Researcher: The target is a PadR family transcriptional regulator from Geoglobus acetivorans: MSDALKGMLKLLILRELESGEATGYELIERIGRIVSKKPSPGSVYPLLNELHDRGFLEVSVRGNRKIYSLSTKGKRALEELKERERMLILDKIRFLMEAGILSGESVDEAVTFVMERREKRWELFRIKNWFRLQEAILKAYRKNPEKTERAVEDAIRMFEAVGDSEGGKHEEV

The starting minibinder is: MKFKDVKELFSPEFIEFLGFWTGLDLFEFLFKRAEKKGDPERFRKIKPFIKEDMKSKEFKEYEKDYKEFFGR

The two are predicted to dock like this:
């Protein structure tokens, strides 16, 4: 398994555990809904053991099952990753400023846009079949762009109506 | 020590892989700003940086891993 794939599995494990504790089986199933090929237990359990041994996860045992959660160190590592990613954005921005593409007045707006998209991207990954939907849209678009755009417009209306259901009053706009 | 926990957890190579994605998000920001302001000359200035970034060995390697992992 490549270093990038191992890193992605580690990150997905940690981010899934931000939402609450899980067994190794639940993590494999949840990650399998995000990615094209469900990771094997032989890929995931060694990472869970490594993460626990190094203090990033806590483990409790209920019956025959191990239940994993983020430790304080694990939560801190995710915050450090967020700050590290912010610094990577600033490096790119400096390059664009030196090239005359981005002005200093726009730096805060650019950083905000990128960091918000970073978090929204991770939220979207939690949606079952998110990547399968993207692939289906692309295949349909190649065949018939006009029908695909209409289908996407219809889907947008369906999503916008989720909070406006006639049977359930939610929040006012 | 600055970033001790994240450096223990993730390799420098993985951090550079994340840098690829932050670069794509930044290019999207610039594209949307140029479109909103109706400034096609600004968009033309962005295009060479997108193409050059996509030619790198690092981009091609990470694109392969991304497609394999996420199934694109």

Modeller: Every structure and binding outcome discussed here is computed rather than measured.

Researcher: Does Thr22Ile leave the binder binding better or worse than the starting design?

Modeller: Better, by prediction, so this becomes the reference, the design that later substitutions build on. Thr22, in the binder's second helix, touches only target Ile89. Isoleucine also reaches Glu85, Leu88 and Arg118, and its larger, nonpolar side chain probably suits the leucine and isoleucine there.

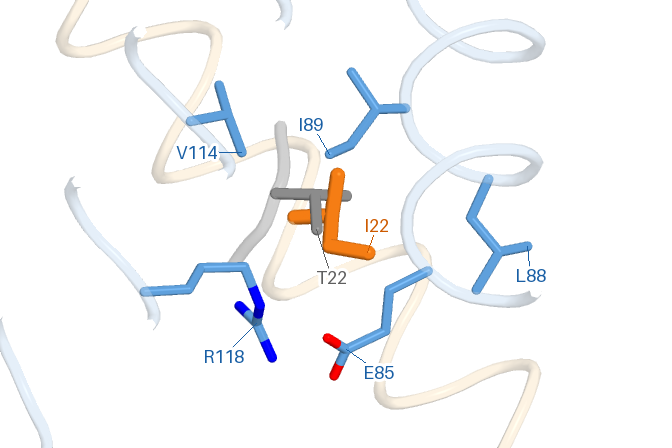
Thr22Ile, with the old side chain gray, the new one orange, and target Glu85, Leu88, Ile89, Val114 and Arg118 blue. These views use one predicted model apiece and draw its polar contacts as dashes; the description keeps to bonds found in a majority of the models.

Researcher: What would you anticipate from Leu9Ile/Gly19Trp?

Modeller: A predicted improvement, and both join the reference. In the first helix, Ile9 keeps leucine's contacts and adds packing against target Lys10 and Leu51. In the second, Gly19 only grazes the target, whereas tryptophan lies against its Leu88, Asp91 and Lys92. Covering that surface plausibly helps, but neither substitution is tested alone.

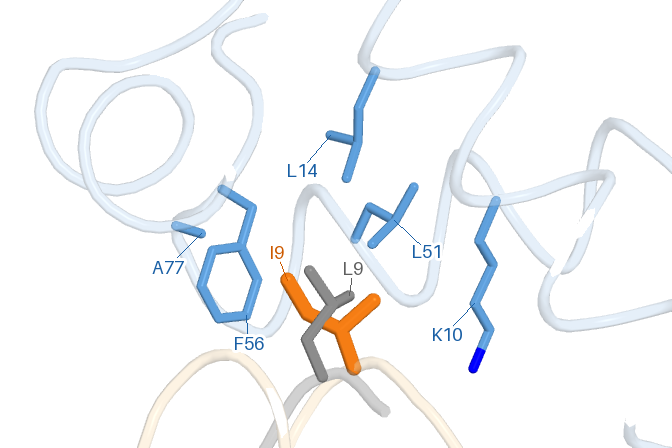
Leu9Ile with target Lys10, Leu14, Leu51, Phe56 and Ala77.

Researcher: Does Glu28Tyr disrupt association with the target?

Modeller: Yes, modelled association weakens, and the reference stands. Glu28, in the second helix, forms a salt bridge with target Arg117. Tyrosine rests against Phe113 and Arg117, but that apparently does not repay the lost charge pairing.

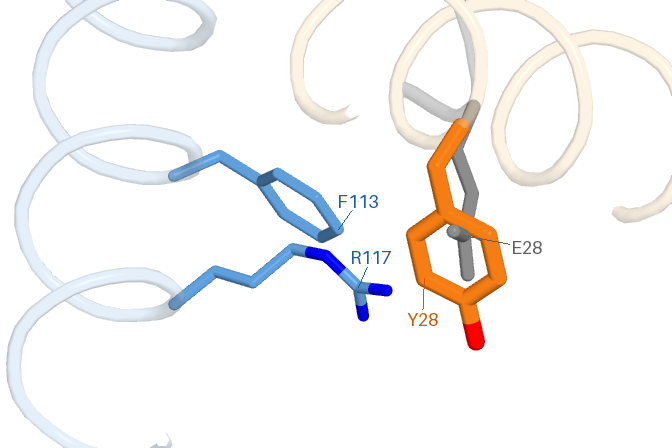
Glu28Tyr with target Phe113 and Arg117.

Researcher: Does the Asp5Tyr/Phe29Met variant bind less well than the reference?

Modeller: Yes, it is predicted to, so neither is kept. Tyr5, in the first helix, adds packing against target Arg76 and Glu80. Met29, in the second, retains target Ala110 and Phe113 but loses Glu109. Losing the aromatic ring at 29 may matter, though either substitution could be responsible.

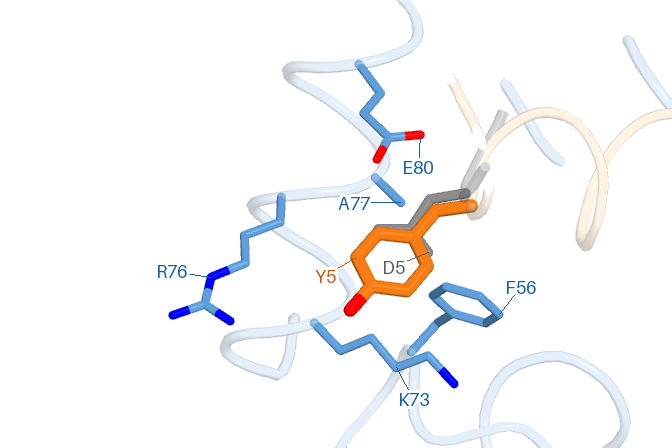
Asp5Tyr with target Phe56, Lys73, Arg76, Ala77 and Glu80.

Researcher: Is binding better or worse with Trp21Val/Asp25Thr?

Modeller: Far worse in the prediction, and both are dropped. In the second helix, Trp21 lies against target Met8, Arg118, Arg121 and Trp122, while valine scarcely reaches Arg121. Threonine makes some packing contacts but loses Asp25's salt bridges to target Arg117, Arg118 and Arg121. Both losses probably contribute.

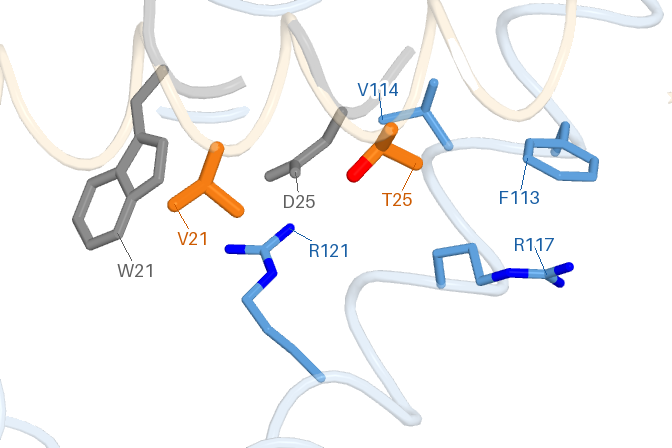
Trp21Val/Asp25Thr, with the old binder laid onto the new pose, beside target Phe113, Val114, Arg117 and Arg121.

Researcher: What outcome would you expect from Phe69Met?

Modeller: A decline in computed binding, so Phe69 stays in the fourth helix. Methionine preserves the backbone hydrogen bond to target Ser36 and the contacts with Leu5, Met8 and Val35, but loses target Leu9 and Leu12. Its flexible chain may fit this hydrophobic patch less well.

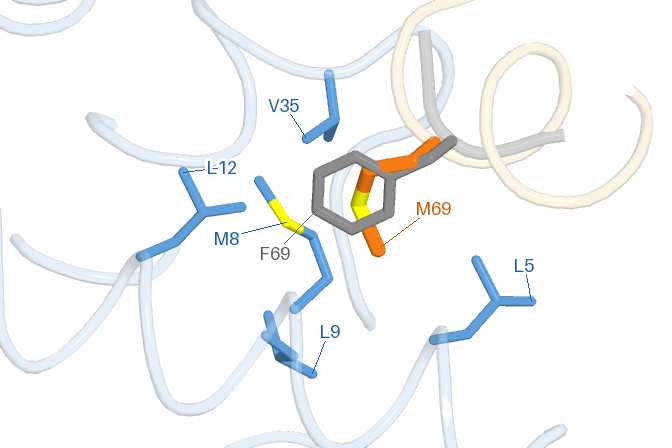
Phe69Met with target Leu5, Met8, Leu9, Leu12 and Val35.

Researcher: Does Lys45Thr/Lys67Gln disrupt association?

Modeller: Yes, according to the prediction, so the reference is unchanged. Lys45, in the third helix, touches target Ile101, and Lys67, in the fourth, brushes target Ser36. Neither replacement holds a steady contact. Such small losses do not clearly explain the decline.

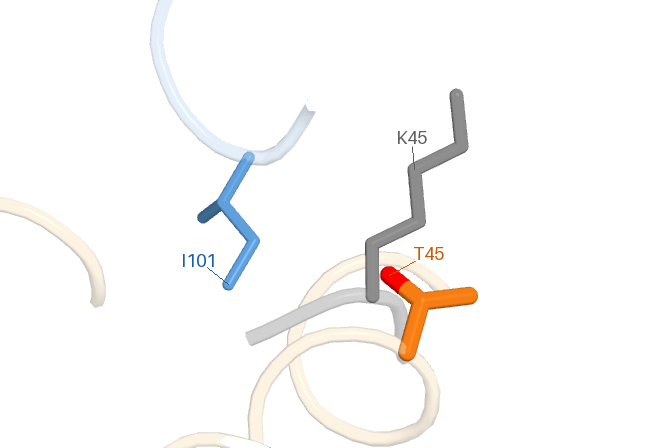
Lys45Thr with target Ile101.

Researcher: Does the Phe14Ala/Arg33Leu variant bind less well?

Modeller: Yes, predicted binding is far poorer, and it is discarded. In the reference's second helix, Phe14 covers target Ala4, Gly7, Met8 and Leu11, and Arg33 hydrogen-bonds to target Ser106. The variant cannot be placed reliably, so its contacts are unknown. Alanine presumably leaves a gap, and leucine's side chain cannot hydrogen-bond.

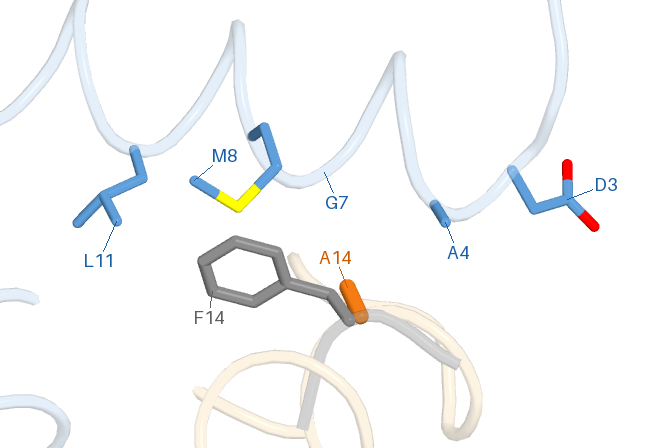
Phe14Ala with target Asp3, Ala4, Gly7, Met8 and Leu11.

Researcher: Tell me whether Asp5Arg/Asp65Ser leaves binding better or worse.

Modeller: Better, as modelled, and this becomes the reference. Binder Asp5 puts a negative charge near target Glu80. Arginine forms a salt bridge there instead, although it approaches the positive Arg76. In the fourth helix, Ser65 gives up aspartate's hydrogen bond to target Ser2 and only skims Ala4. The new salt bridge is a plausible cause, but the trial does not isolate it. Elsewhere, binder Glu28 loses its bridge to target Arg117.

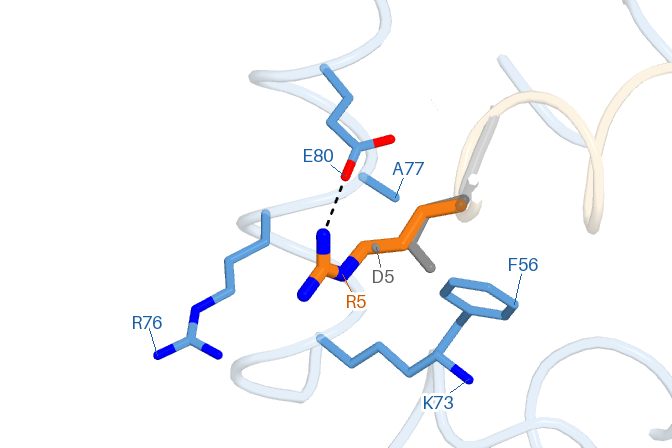
Asp5Arg with target Phe56, Lys73, Arg76, Ala77 and Glu80.

Researcher: What would you anticipate from Lys4Pro/Phe69Val?

Modeller: Essentially no predicted change, and neither is adopted. Pro4, in the first helix, touches target Glu80 more than lysine does. Val69 keeps target Leu5 and Met8, the only packing partners Phe69 has in this reference, and adds a hydrogen bond to Ser36 through its backbone. A ring seems dispensable in this setting.

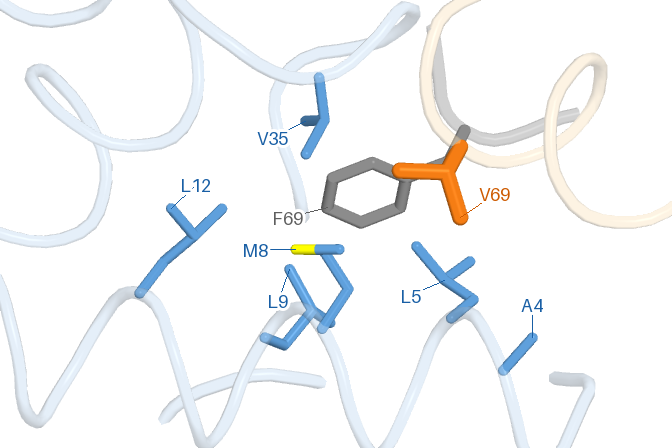
Phe69Val with target Ala4, Leu5, Met8, Leu9, Leu12 and Val35.

Researcher: Does Arg5Glu/Leu26Gln disrupt association?

Modeller: Yes, severely in the prediction, so both are rejected. No reliable pose emerges to show new contacts. Glutamate would replace the salt bridge to target Glu80 with repulsion. Glutamine would put a polar group where Leu26, in the second helix, meets target Lys92, Ile93, Leu96 and Val114. Either could do the damage.

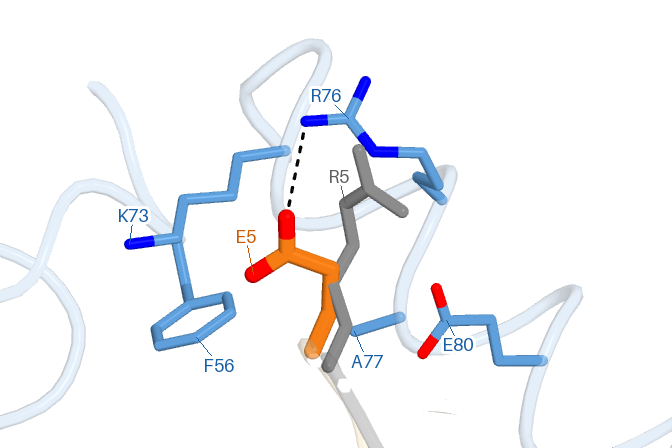
Arg5Glu with target Phe56, Lys73, Arg76, Ala77 and Glu80.

Researcher: Does the Trp21Gln variant bind less well than the reference?

Modeller: Yes, it is expected to, so Trp21 remains. Glutamine trades packing against target Met8, Arg118, Arg121 and Trp122 for a hydrogen bond to Arg118. Together with the valine variant, this suggests that the site favors a broad aromatic surface.

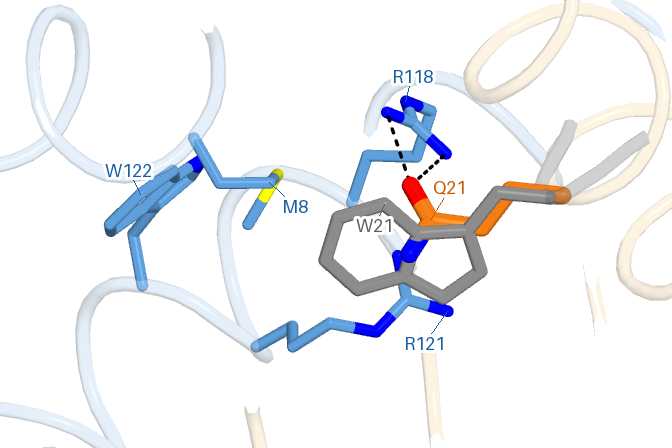
Trp21Gln with target Met8, Arg118, Arg121 and Trp122.

Researcher: Is binding better or worse with Glu13Pro/Lys36Arg?

Modeller: Neither; computed binding looks about equal, and the reference holds. Both sit in the second helix. Proline still touches target Asp3 while removing a like charge, and Arg36 gains a salt bridge to target Glu109. Both look favorable, so the contacts do not explain the tie.

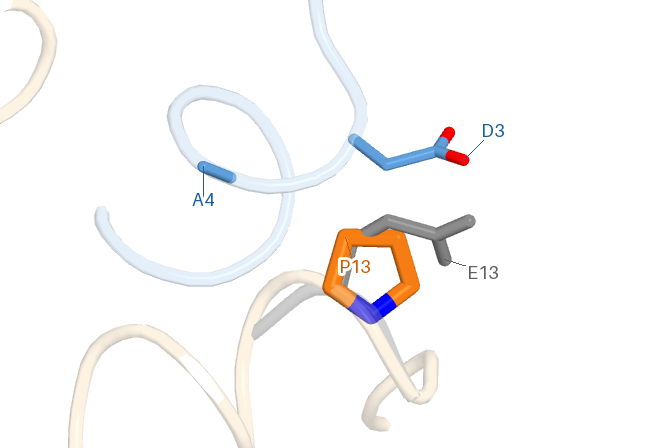
Glu13Pro with target Asp3 and Ala4.

Researcher: What would you expect from Lys36Arg alone?

Modeller: Essentially no change in predicted binding, so it is not kept. Lysine has no stable partner, and arginine again pairs with target Glu109. Perhaps the cost of shedding water and fixing the side chain cancels the attraction.

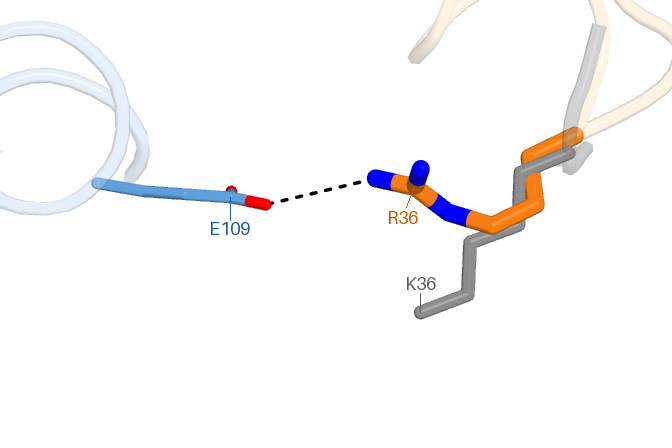
Lys36Arg with target Glu109.

Researcher: Does Glu28Thr disrupt association?

Modeller: No, modelled association is about the same, and Glu28 stays. Both side chains rest against target Phe113 and Arg117. Unlike in the tyrosine trial, the reference now has no salt bridge here to lose, which may explain the tolerance.

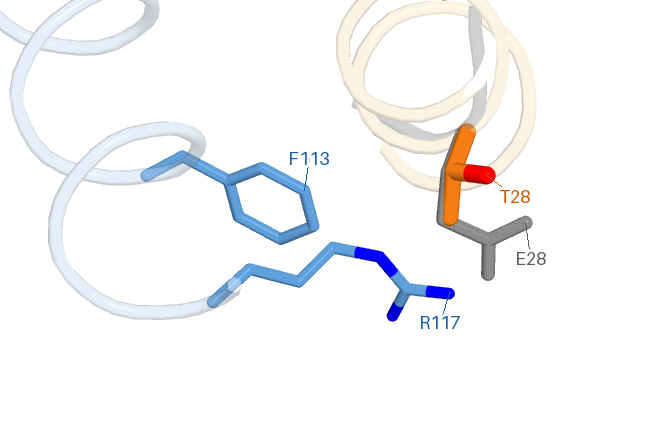
Glu28Thr with target Phe113 and Arg117.

Researcher: Does the Val6Lys variant bind less well?

Modeller: Yes, by prediction, so it is set aside. Val6, in the first helix, nestles against target Glu80 and Leu81, and its backbone hydrogen-bonds to Glu80. Lysine keeps no lasting contact, despite that nearby acid. A long, charged chain probably fits poorly here.

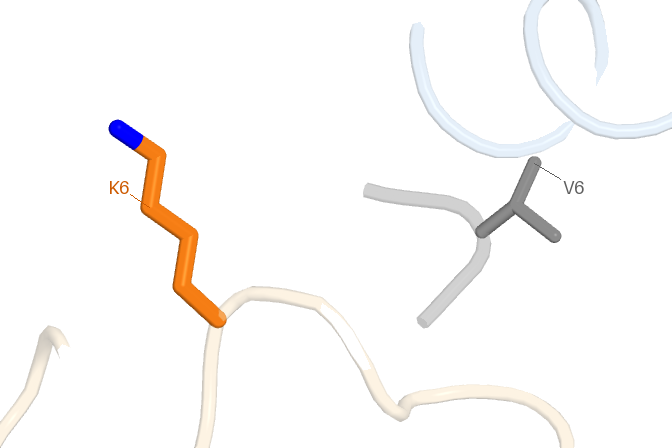
Val6Lys, with the old binder laid onto the new pose and no target residue close enough to draw.

Researcher: Tell me whether Asp25Asn leaves binding better or worse.

Modeller: Worse, as computed, so Asp25 is retained. Asparagine hydrogen-bonds to target Arg118 but loses the salt bridges to Arg117, Arg118 and Arg121. The two side chains are similar in size, which points to the negative charge as the useful feature.

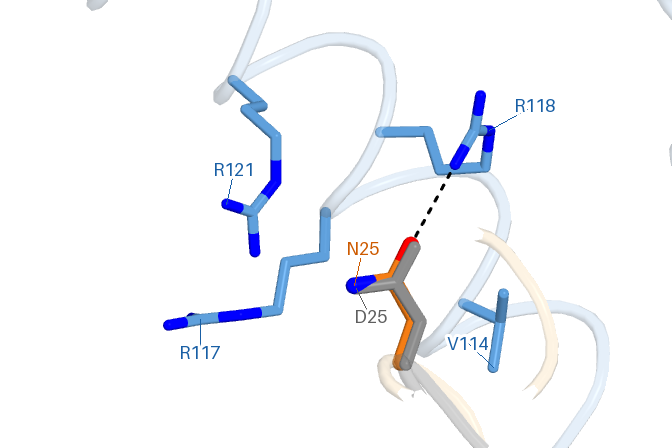
Asp25Asn with target Val114, Arg117, Arg118 and Arg121.

Researcher: What outcome would you anticipate from Leu26Val?

Modeller: Essentially no predicted change, and the reference stands. Valine keeps target Lys92 but loses Ile93, Leu96 and Val114, so the contacts do not account for the tie. Staying nonpolar may be enough, although the glutamine variant cannot confirm this because it also carries Arg5Glu.

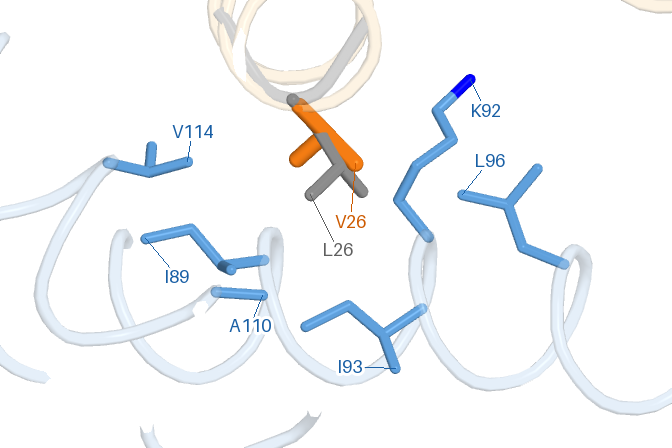
Leu26Val with target Ile89, Lys92, Ile93, Leu96, Ala110 and Val114.

Researcher: Which design is best overall?

Modeller: The one carrying Asp5Arg/Leu9Ile/Gly19Trp/Thr22Ile/Asp65Ser. It is predicted to bind far better than the start, with a confidently modelled interface. Its sequence is: MKFKRVKEIFSPEFIEFLWFWIGLDLFEFLFKRAEKKGDPERFRKIKPFIKEDMKSKEFKEYEKSYKEFFGR

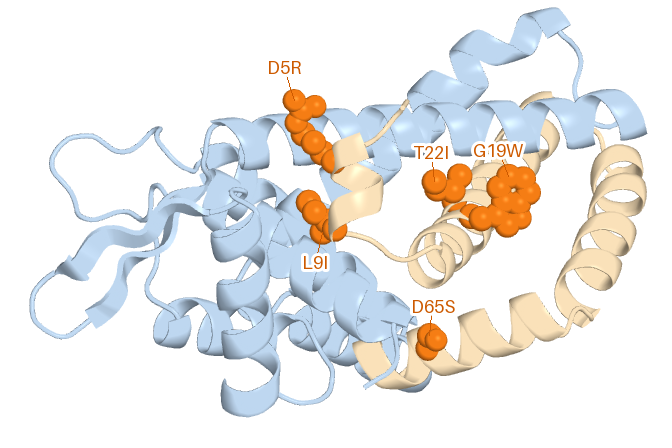
The final complex, with the target pale blue, the binder pale orange and the side chains that differ from the start as orange spheres.

Researcher: What does this target want from a binder?

Modeller: The predictions favor substantial nonpolar side chains along the binder's second helix. The clearest cases are Ile22, against target Leu88 and Ile89, and Trp21, against target Met8, Trp122 and the neighboring arginines. They also favor a negative charge at binder position 25, facing target Arg117, Arg118 and Arg121, and a compact nonpolar residue at position 6, beside target Leu81.

Paired substitutions give less direct support to binder Phe14 over target Gly7 and Leu11, Trp19 along target Leu88 and Lys92, Ile9 near target Leu51, and Arg5 opposite target Glu80.

The predictions argue against shrinking binder Trp21, neutralizing Asp25, or placing lysine at 6, tyrosine at 28 or methionine at 69. They also disfavor combining an acid at 5 with a polar residue at 26. Valine at 26 and threonine at 28 appear tolerated, while an extra salt bridge from position 36 brings no expected gain.